# Fitting a nanobody to a helix of HupD

Let's begin with one glutamine. It sat on a helix of our target, the hydrogenase expression/formation protein HupD from Bradyrhizobium diazoefficiens, and two loops of the starting nanobody met around it. All the structures and binding outcomes here came from computation, and none was measured.

Here is the target: MPTSSQDNRILVLGIGNILWADEGFGVRAVEEFHRRYAVPDNVTILDGGTQGLYLVNYLEEADRLIVFDAIDYGLEPGRLKLVRDDEVPRFTGAKKMSLHQTGFQEVISAADLLGRCPKHLVLIGCQPLDLEDWGGPLTPPVRDQIAPSIDLACQVLAEWGVTVSRRSAPLAESERLLANDIDHANYEMRPA

And here is the starting nanobody: EVQLVESGGGLVQPGGSLRLSCAASGFSVELYWMSWVRQAPGKGLEWIGRIDFEGTTKYNPSLESLVTISRDNSKNTLYLQMNSLRAEDTATYYCARPNPLYPPTPDPEGLDVWGQGTTVTVSS

The predicted pose of the binder on its target:
């Protein structure tokens, strides 16, 4: 039986700020992923929009990383783009639109400074339409990409040998709020 | 209404070439690890290959020299180019979308949305 401590600790992370329209894509995607899917013990689901400094601690403990984020690829709004491993640096320096958010580049740079960067990483980015509507929801083109982005993440997890289970009913909204507390508890218990 | 429709099959002489098309509706073909699969008369399903979100292809090693998978995202269409066709390539050819929860293996059982297929007959 393979051990849970092998090169298989996985972080599924949402980056962004739900208060600024499509900048909330990453957080909305990871919230919906958690709500819809049960994951094995080696997978941690994290809302990075509320973590601040502590995000680097979660990265240090992960062997593999999936990130959801709104990324200005220069594409049509709602376009999803997956970027892996050695392709990621091309996108860490290209983000110029966000005025309100630590970007994926800053997250990875902090992990590099500590000498610990996940060895396998995937960025699932969605091209935003609107990043400046304070208090606004995701725009329709971006909102419509939540489900496909989760399917993409599931396919990546499956490629990594991780099977997630679709819940028979989505978690209630109050249980989603508890997910941040659960994520902190899971983090504290992961490395044994 | 997720749907896949294959086309481009027909009669071709040995040594010939053929390009099959698979038009997708109800979803974006580029977002899934799409596969081609065939079934020769009286035989089981044989996985041909797949194309992932990034456009990277992987093929059944026994067919790798004979086939090329590509896609046109603006037409939401997947293609299978077949060259140097042999009588043993006579089959019904399907495109298929995976269940995203299944490992990306050459096992067709992980595919959950299928087209109706297009028949290729290689005969002199």
């Amino acid at each position: 039986m393979p051990t849970s401590s092998q090169d298989n600790r996985i972080l599924v992370l949402g980056i962004g700020n739900i208060l600024w329209a499509d900048e909330g894509f990453g957080v909305r995607a990871v919230e919906e992923f958690h709500r819809r899917y049960a994951v094995p013990d080696n997978v941690t689901i994290l809302d990075g929009g509320t973590q601040g400094l502590y995000l680097v601690n979660y990265l240090e403990e992960a062997d593999r990383l999936i990130v959801f984020d709104a990324i200005d690829y220069g594409l049509e709004p709602g376009r999803l783009k997956l970027v892996r491993d050695d392709e990621v640096p091309r996108f860490t320096g290209a983000k110029k639109m966000s005025l309100h958010q630590t970007g994926f580049q800053e997250v990875i740079s902090a992990a590099d400074l500590l000498g610990r960067c996940p060895k396998h990483l995937v960025l699932i980015g969605c091209q935003p339409l609107d990043l400046e509507d304070w208090g606004g929801p995701l725009t329709p083109p971006v909102r419509d990409q939540i489900a496909p982005s989760i399917d993409l993440a599931c396919q990546v997890l499956a490629e990594w040998g991780v099977t997630v289970s679709r819940r028979s009913a989505p978690l209630a909204e109050s249980e989603r709020l508890l997910a941040n507390d659960i994520d902190h508890a899971n983090y504290e218990m992961r490395p044994a | 209404e997720v749907q896949l429709v294959e086309s481009g099959g027909g009669l071709v002489q040995p040594g010939g070439s053929l390009r099959l098309s698979c038009a997708a509706s109800g979803f974006s073909v580029e977002l899934y690890w799409m596969s081609w699969v065939r079934q020769a008369p009286g035989k089981g399903l044989e996985w041909i290959g797949r194309i992932d979100f990034e456009g990277t292809t992987k093929y059944n090693p026994s067919l790798e020299s004979l086939v090329t998978i590509s896609r046109d995202n603006s037409k939401n269409t997947l293609y299978l180019q077949m060259n140097s066709l042999r009588a043993e390539d006579t089959a019904t050819y399907y495109c298929a979308r995976p269940n995203p929860l299944y490992p990306p293996t050459p096992d067709p059982e992980g595919l959950d949305v299928w087209g109706q297929g297009t028949t290729v007959t290689v005969s002199s």

Residues are numbered sequentially along each chain, with no antibody scheme, which makes that glutamine Q155. In the binder's first loop, CDR1, L31 and W33 made backbone hydrogen bonds to it, while Y32 hydrogen-bonded to target D151 and E30 formed a salt bridge with target R79. In CDR2, F53 lay against target K81, L82 and L152, and E54 paired with target R84. From CDR3, P100 rested on target D151 and Q155, with the binder's L101 and P104 making further contacts nearby.

## The hydrophobic contacts of the three loops

The first mutant carried a replacement in each loop, W33T, F53W and P100L, and it came out far behind the start in the prediction. Binder W33 and P100 had both pressed on target Q155, and F53 had spanned a target strand and the helix. Afterwards, the nanobody could not be placed reliably. Reshaping so much of the surface may have spoiled the fit, but we cannot single out one replacement.

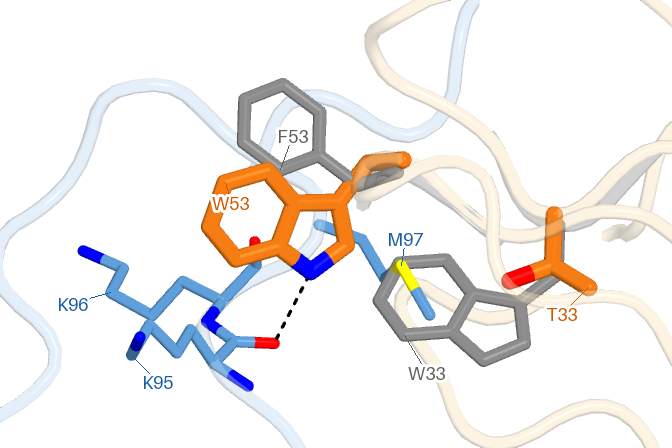
F53W and W33T near target K95, K96 and M97, with the earlier binder overlaid on the new pose, old side chains in gray, new ones in orange and target residues in blue. Throughout, dashed lines are the polar contacts of just the one model drawn; the discussion ignores those that don't recur across predictions.

Next came F53L and K58A in CDR2, with L101A in CDR3. This mutant came out slightly ahead in the prediction and became the working design. The smaller L53 kept its contact with target L152 but let go of K81 and L82. Binder L101 had touched target Y37 and C154, whereas alanine met target V164. Position 58 had no lasting contact before or after. Smaller hydrophobic side chains were apparently acceptable at 53 and 101, though the source of the gain was unclear.

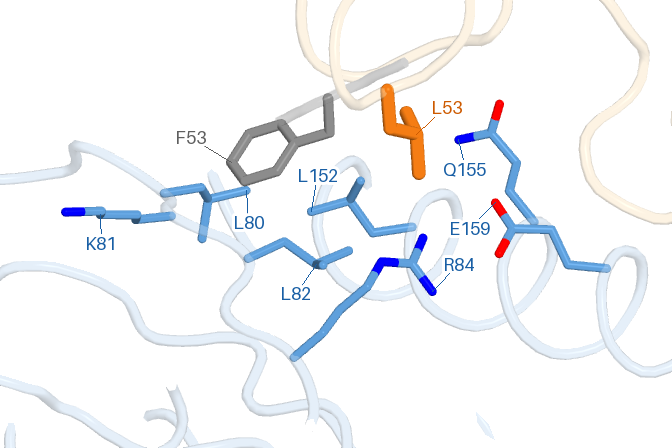
F53L among target residues including K81, L82, L152 and Q155.

With L31V in CDR1, plus P98H and P103T in CDR3, the prediction fell far behind the working design. Binder L31 had by now settled against target L80 and L152, while P98 only grazed target Q155, and P103 target A158 and T163. The mutant had no dependable binding position. Valine may have been too short for those leucines, or losing two prolines may have loosened CDR3.

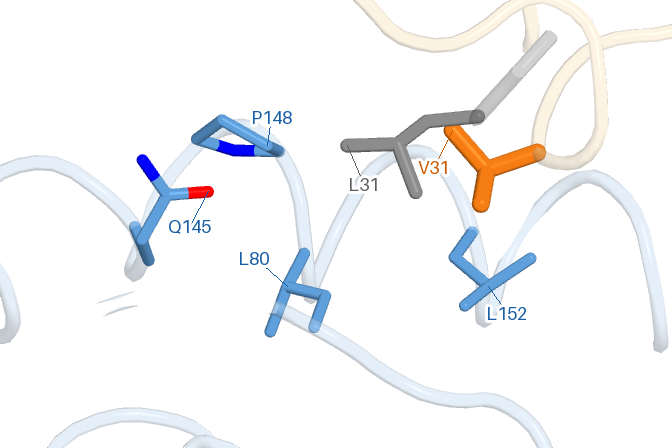
L31V with target L80, Q145, P148 and L152.

L31Q, P100E and P103K together also came out far behind, and the model could not settle on a complex. Leucine against the target's leucines gave way to a polar amide, and both CDR3 prolines became charged. Burying such groups costs energy unless they find partners, and glutamate at 100 might also have been repelled by target D151.

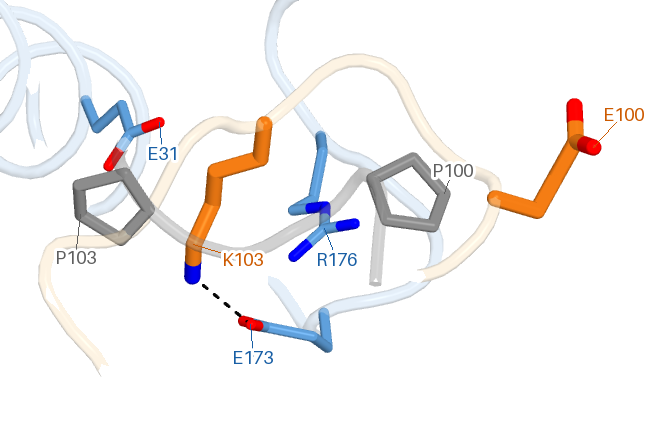
P103K and P100E with target E31, E173 and R176, the earlier binder overlaid on the new pose.

## The strands and the face of the helix

Pairing E54R in CDR2 with P104L in CDR3 put the next mutant far behind in the prediction. Binder E54 had formed the salt bridge to target R84, and P104 had rested on target A158. No trustworthy arrangement remained. An arginine facing another arginine is a natural suspect, but this mutant alone could not separate the two replacements.

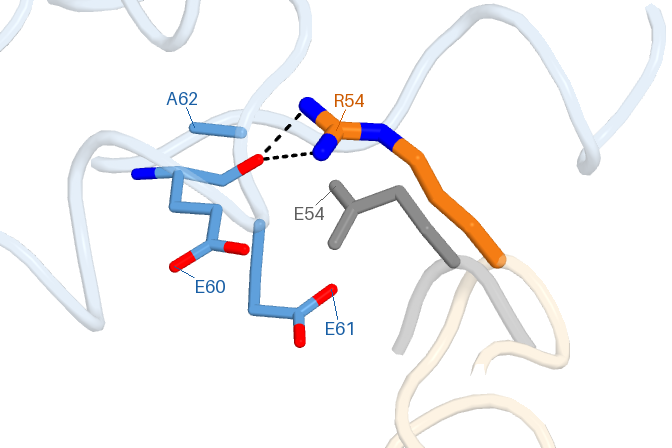
E54R with target E60, E61 and A62, the earlier binder superimposed on the new pose.

What about L31W by itself? It came out far behind. Leucine had fitted against target L80 and L152 while holding its backbone hydrogen bond to Q155, and with tryptophan the docking became uncertain. Because this replacement stood alone, we learn that hydrophobic character was not enough at 31. The double ring was probably too bulky for the space between strand and helix.

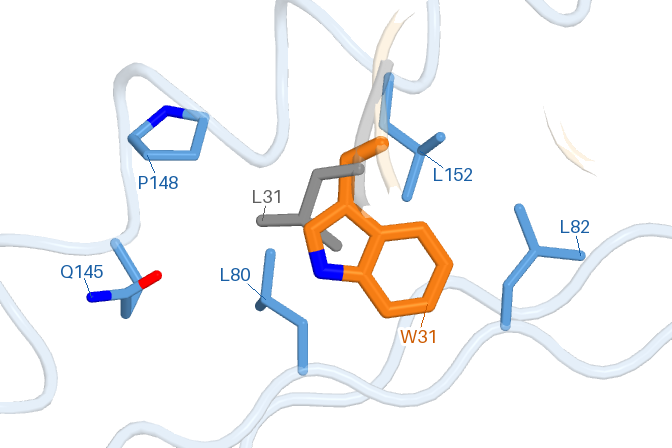
L31W among target L80, L82, Q145, P148 and L152.

W33F, two residues along CDR1, came out plainly behind in the prediction. Like tryptophan, phenylalanine kept the backbone hydrogen bond to target Q155 and lay against Q155 and E159. Elsewhere, binder Y32 gained target Q155 and L53 regained target L82, but A101 lost target V164. Binder D52 also took over from E54 as the acid close to target E159. These mixed shifts offered no clear explanation.

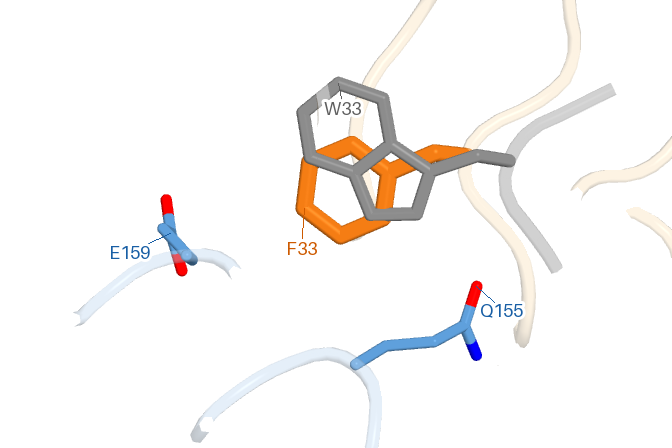
W33F beside target Q155 and E159.

## CDR3 and the end of the helix

Two CDR3 replacements, P104L and G110D, came out far ahead in the prediction, and both entered the working design. Leucine lay on target A158 as proline had, and position 110 had no persistent contact in either form. Now look at the neighbours. Binder Y102 gained target T163, P103 settled onto target Q155 and A158, and E54 no longer sat close to the like charge of target E159.

The loop seemed to have seated itself more snugly, although neither replacement can take the credit alone. Since P104L was acceptable here, E54R became the likelier cause of the earlier setback.

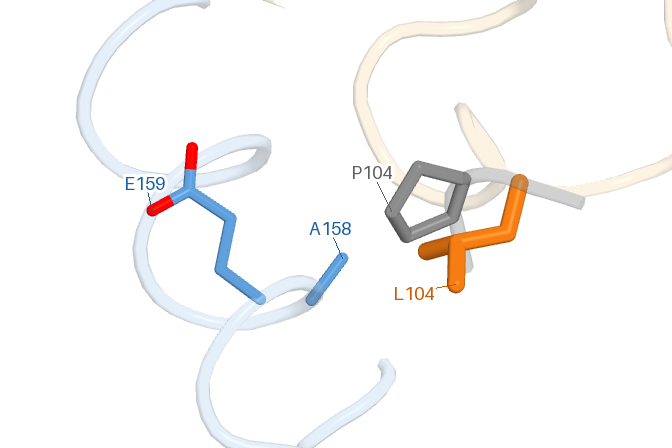
P104L beside target A158 and E159.

P100E, this time alone, left the mutant far behind the new working design. The proline ring had lain against target D151 and Q155, and with glutamate no convincing complex emerged. Repulsion from target D151 is one plausible reason. Another is that proline restricts the backbone and may have held CDR3 in shape.

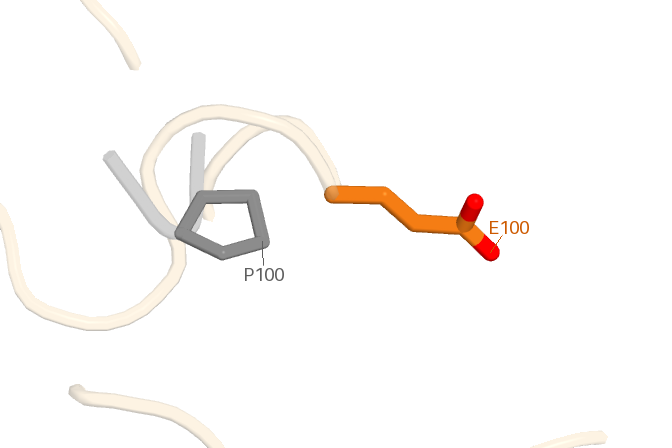
P100E, with the earlier binder overlaid on the new pose.

Further along CDR3, Y102I came out about level in the prediction and was not kept. Isoleucine touched target T163 just as tyrosine had, suggesting that this contact needed neither ring nor hydroxyl. Binder P100 gained a hydrogen bond to target Q155, backbone to backbone. Against that, binder L31, P103 and L104 lost their contacts with target L80, Q155 and A158, respectively, so the changes may have cancelled.

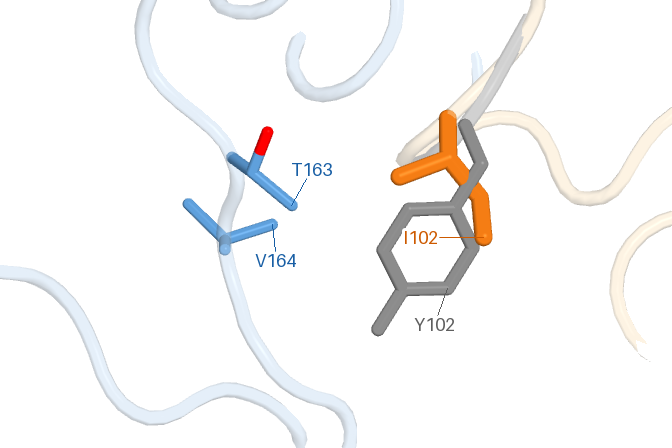
Y102I beside target T163 and V164.

## Around the central glutamine

Then W33F returned, on a working design that now held P104L and G110D. It came out slightly ahead and was carried forward. Once again, either ring lay against target Q155 and E159, with the backbone hydrogen bond intact. The only other change brought binder E54 near target E159, which hardly explains a gain. Notice that the same replacement went in opposite directions in two backgrounds, so the preference in CDR1 appeared to depend on CDR3.

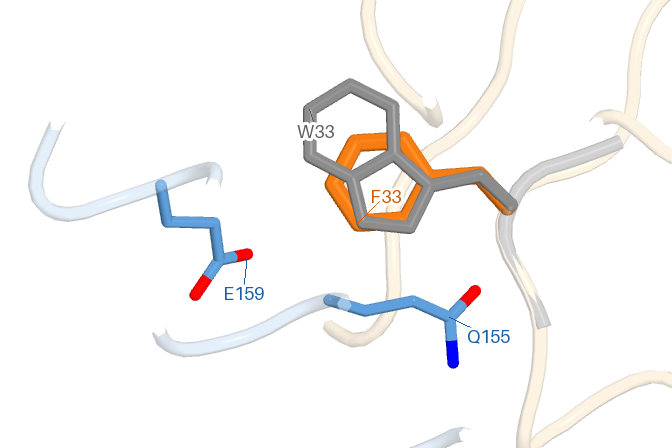
W33F with target Q155 and E159.

The prediction placed P100T, in CDR3, far behind. Where proline had rested on target D151 and Q155, threonine left no reliable interface to inspect. Threonine is uncharged, so repulsion could not account for every setback at this position. A need for proline's compact ring or constrained backbone would fit the threonine, glutamate and leucine mutants alike.

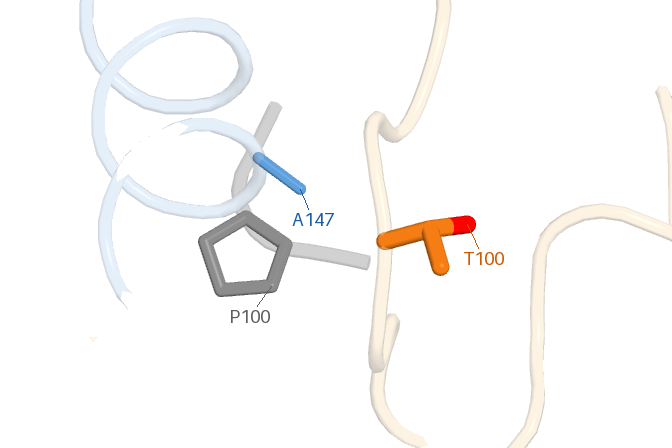
P100T with target A147, the earlier binder superimposed on the new pose.

In CDR1, L31F with Y32S likewise finished far behind, and its placement on HupD was doubtful. Phenylalanine added bulk where leucine had met target L80 and L152, while serine removed the ring and reach of a tyrosine that had touched and hydrogen-bonded to target D151. Either could have mattered. Still, every mutant that gave up L31 had fared badly, consistent with a need for leucine's particular shape.

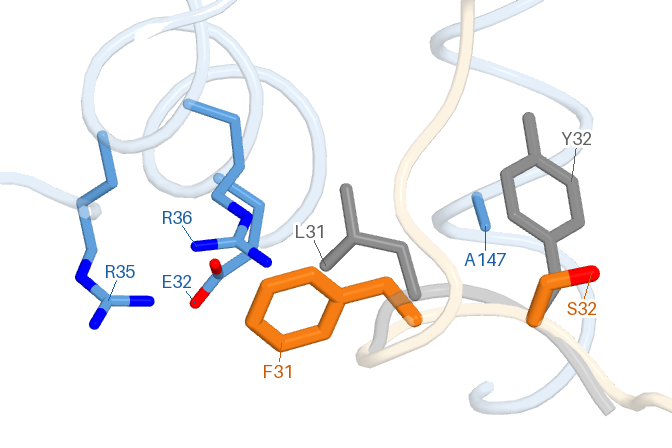
L31F and Y32S with target E32, R35, R36 and A147, the earlier binder overlaid on the new pose.

## The charged edge of CDR2

E54L in CDR2, combined with Y102S in CDR3, came out slightly behind in the prediction. Leucine still leaned on target R84 but could not form the salt bridge, and serine lost the contact with target T163. Binder L53 shifted from target L152 to E159, gaining a backbone hydrogen bond there, and binder L31 lost target L80. The small cost could have come from either replacement.

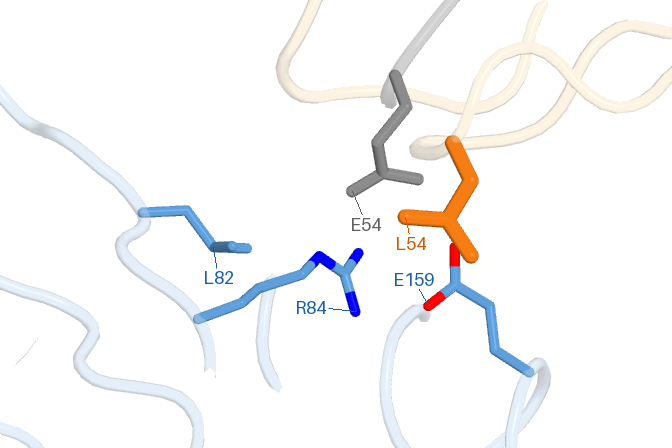
E54L with target L82, R84 and E159.

E54Q alone came out roughly even, so the working design kept its glutamate. Glutamine stayed against target R84, giving up both the salt bridge and the like-charge encounter with target E159. Meanwhile, binder L53 gained target E159, and L31 lost target L80. Removing an attraction and a repulsion together may have left little net change.

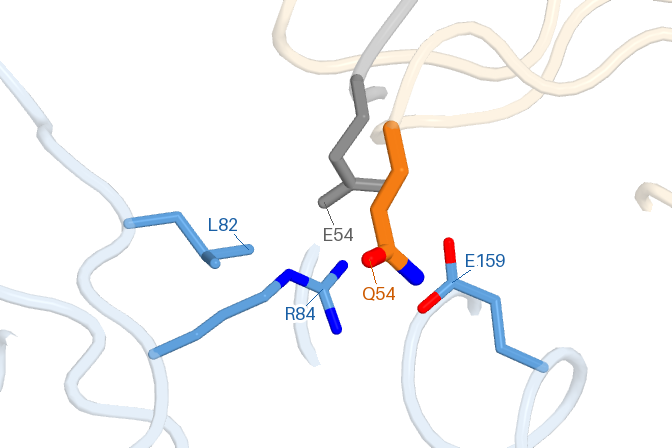
E54Q beside target L82, R84 and E159.

D52R, a charge reversal in the same loop, landed neither ahead nor behind and was not adopted. Aspartate had sat near the negative charge of target E159, so you might expect arginine to help. It only brushed that glutamate, however, and formed no salt bridge. Binder E54 also ceased to sit close to target E159, without any clear predicted benefit.

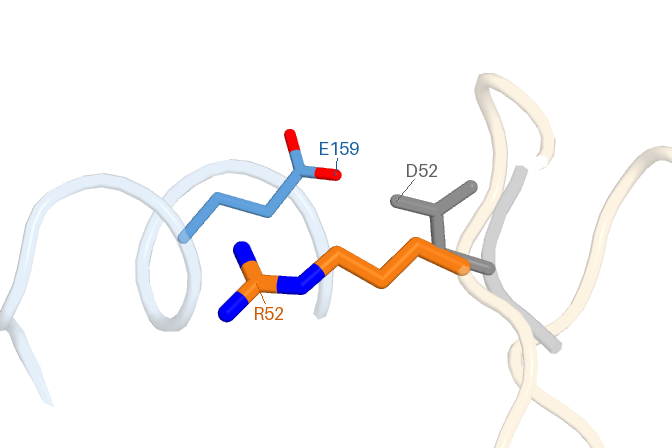
D52R beside target E159.

## The interface as a whole

The best design overall carried W33F, F53L, K58A, L101A, P104L and G110D. It came out far ahead of the start in the prediction, with a confidently modelled interface.

Here is its sequence: EVQLVESGGGLVQPGGSLRLSCAASGFSVELYFMSWVRQAPGKGLEWIGRIDLEGTTAYNPSLESLVTISRDNSKNTLYLQMNSLRAEDTATYYCARPNPAYPLTPDPEDLDVWGQGTTVTVSS

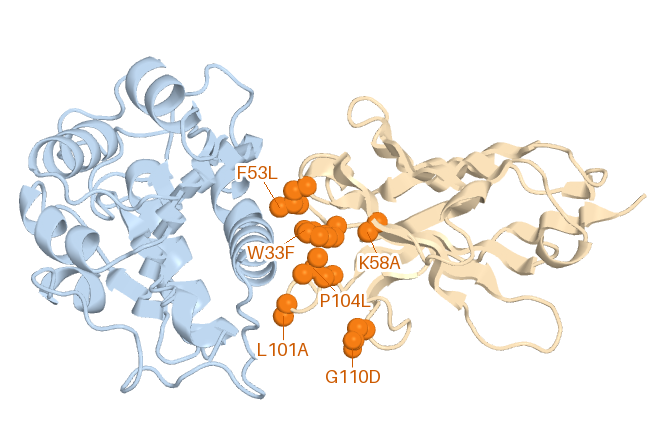
The whole final complex, with the target in pale blue, the binder in pale orange and the side chains that differ from the start as orange spheres.

So what did this target want from a binder? The predictions favored a close fit around target Q155, with backbone hydrogen bonds from binder positions 31 and 33. They favored leucine at 31, against target L80 and L152, and proline at 100, against target D151 and Q155. Position 33 suited an aromatic ring, with phenylalanine narrowly preferred once CDR3 had changed. Binder E30 and Y32 kept their polar links to target R79 and D151, though neither was tested alone.

Around that core, the predictions accepted leucine at 53 against target L152, and most strongly favored the binder pair L104 and D110, which came with closer CDR3 contacts to target Q155, A158 and T163. The edges were more forgiving: tyrosine or isoleucine served at binder position 102, glutamate or glutamine at 54, and aspartate or arginine at 52. What the predictions argued against was replacing binder P100, putting a bulky ring at 31 or probably changing that leucine at all, and, less certainly, placing arginine at 54 opposite target R84.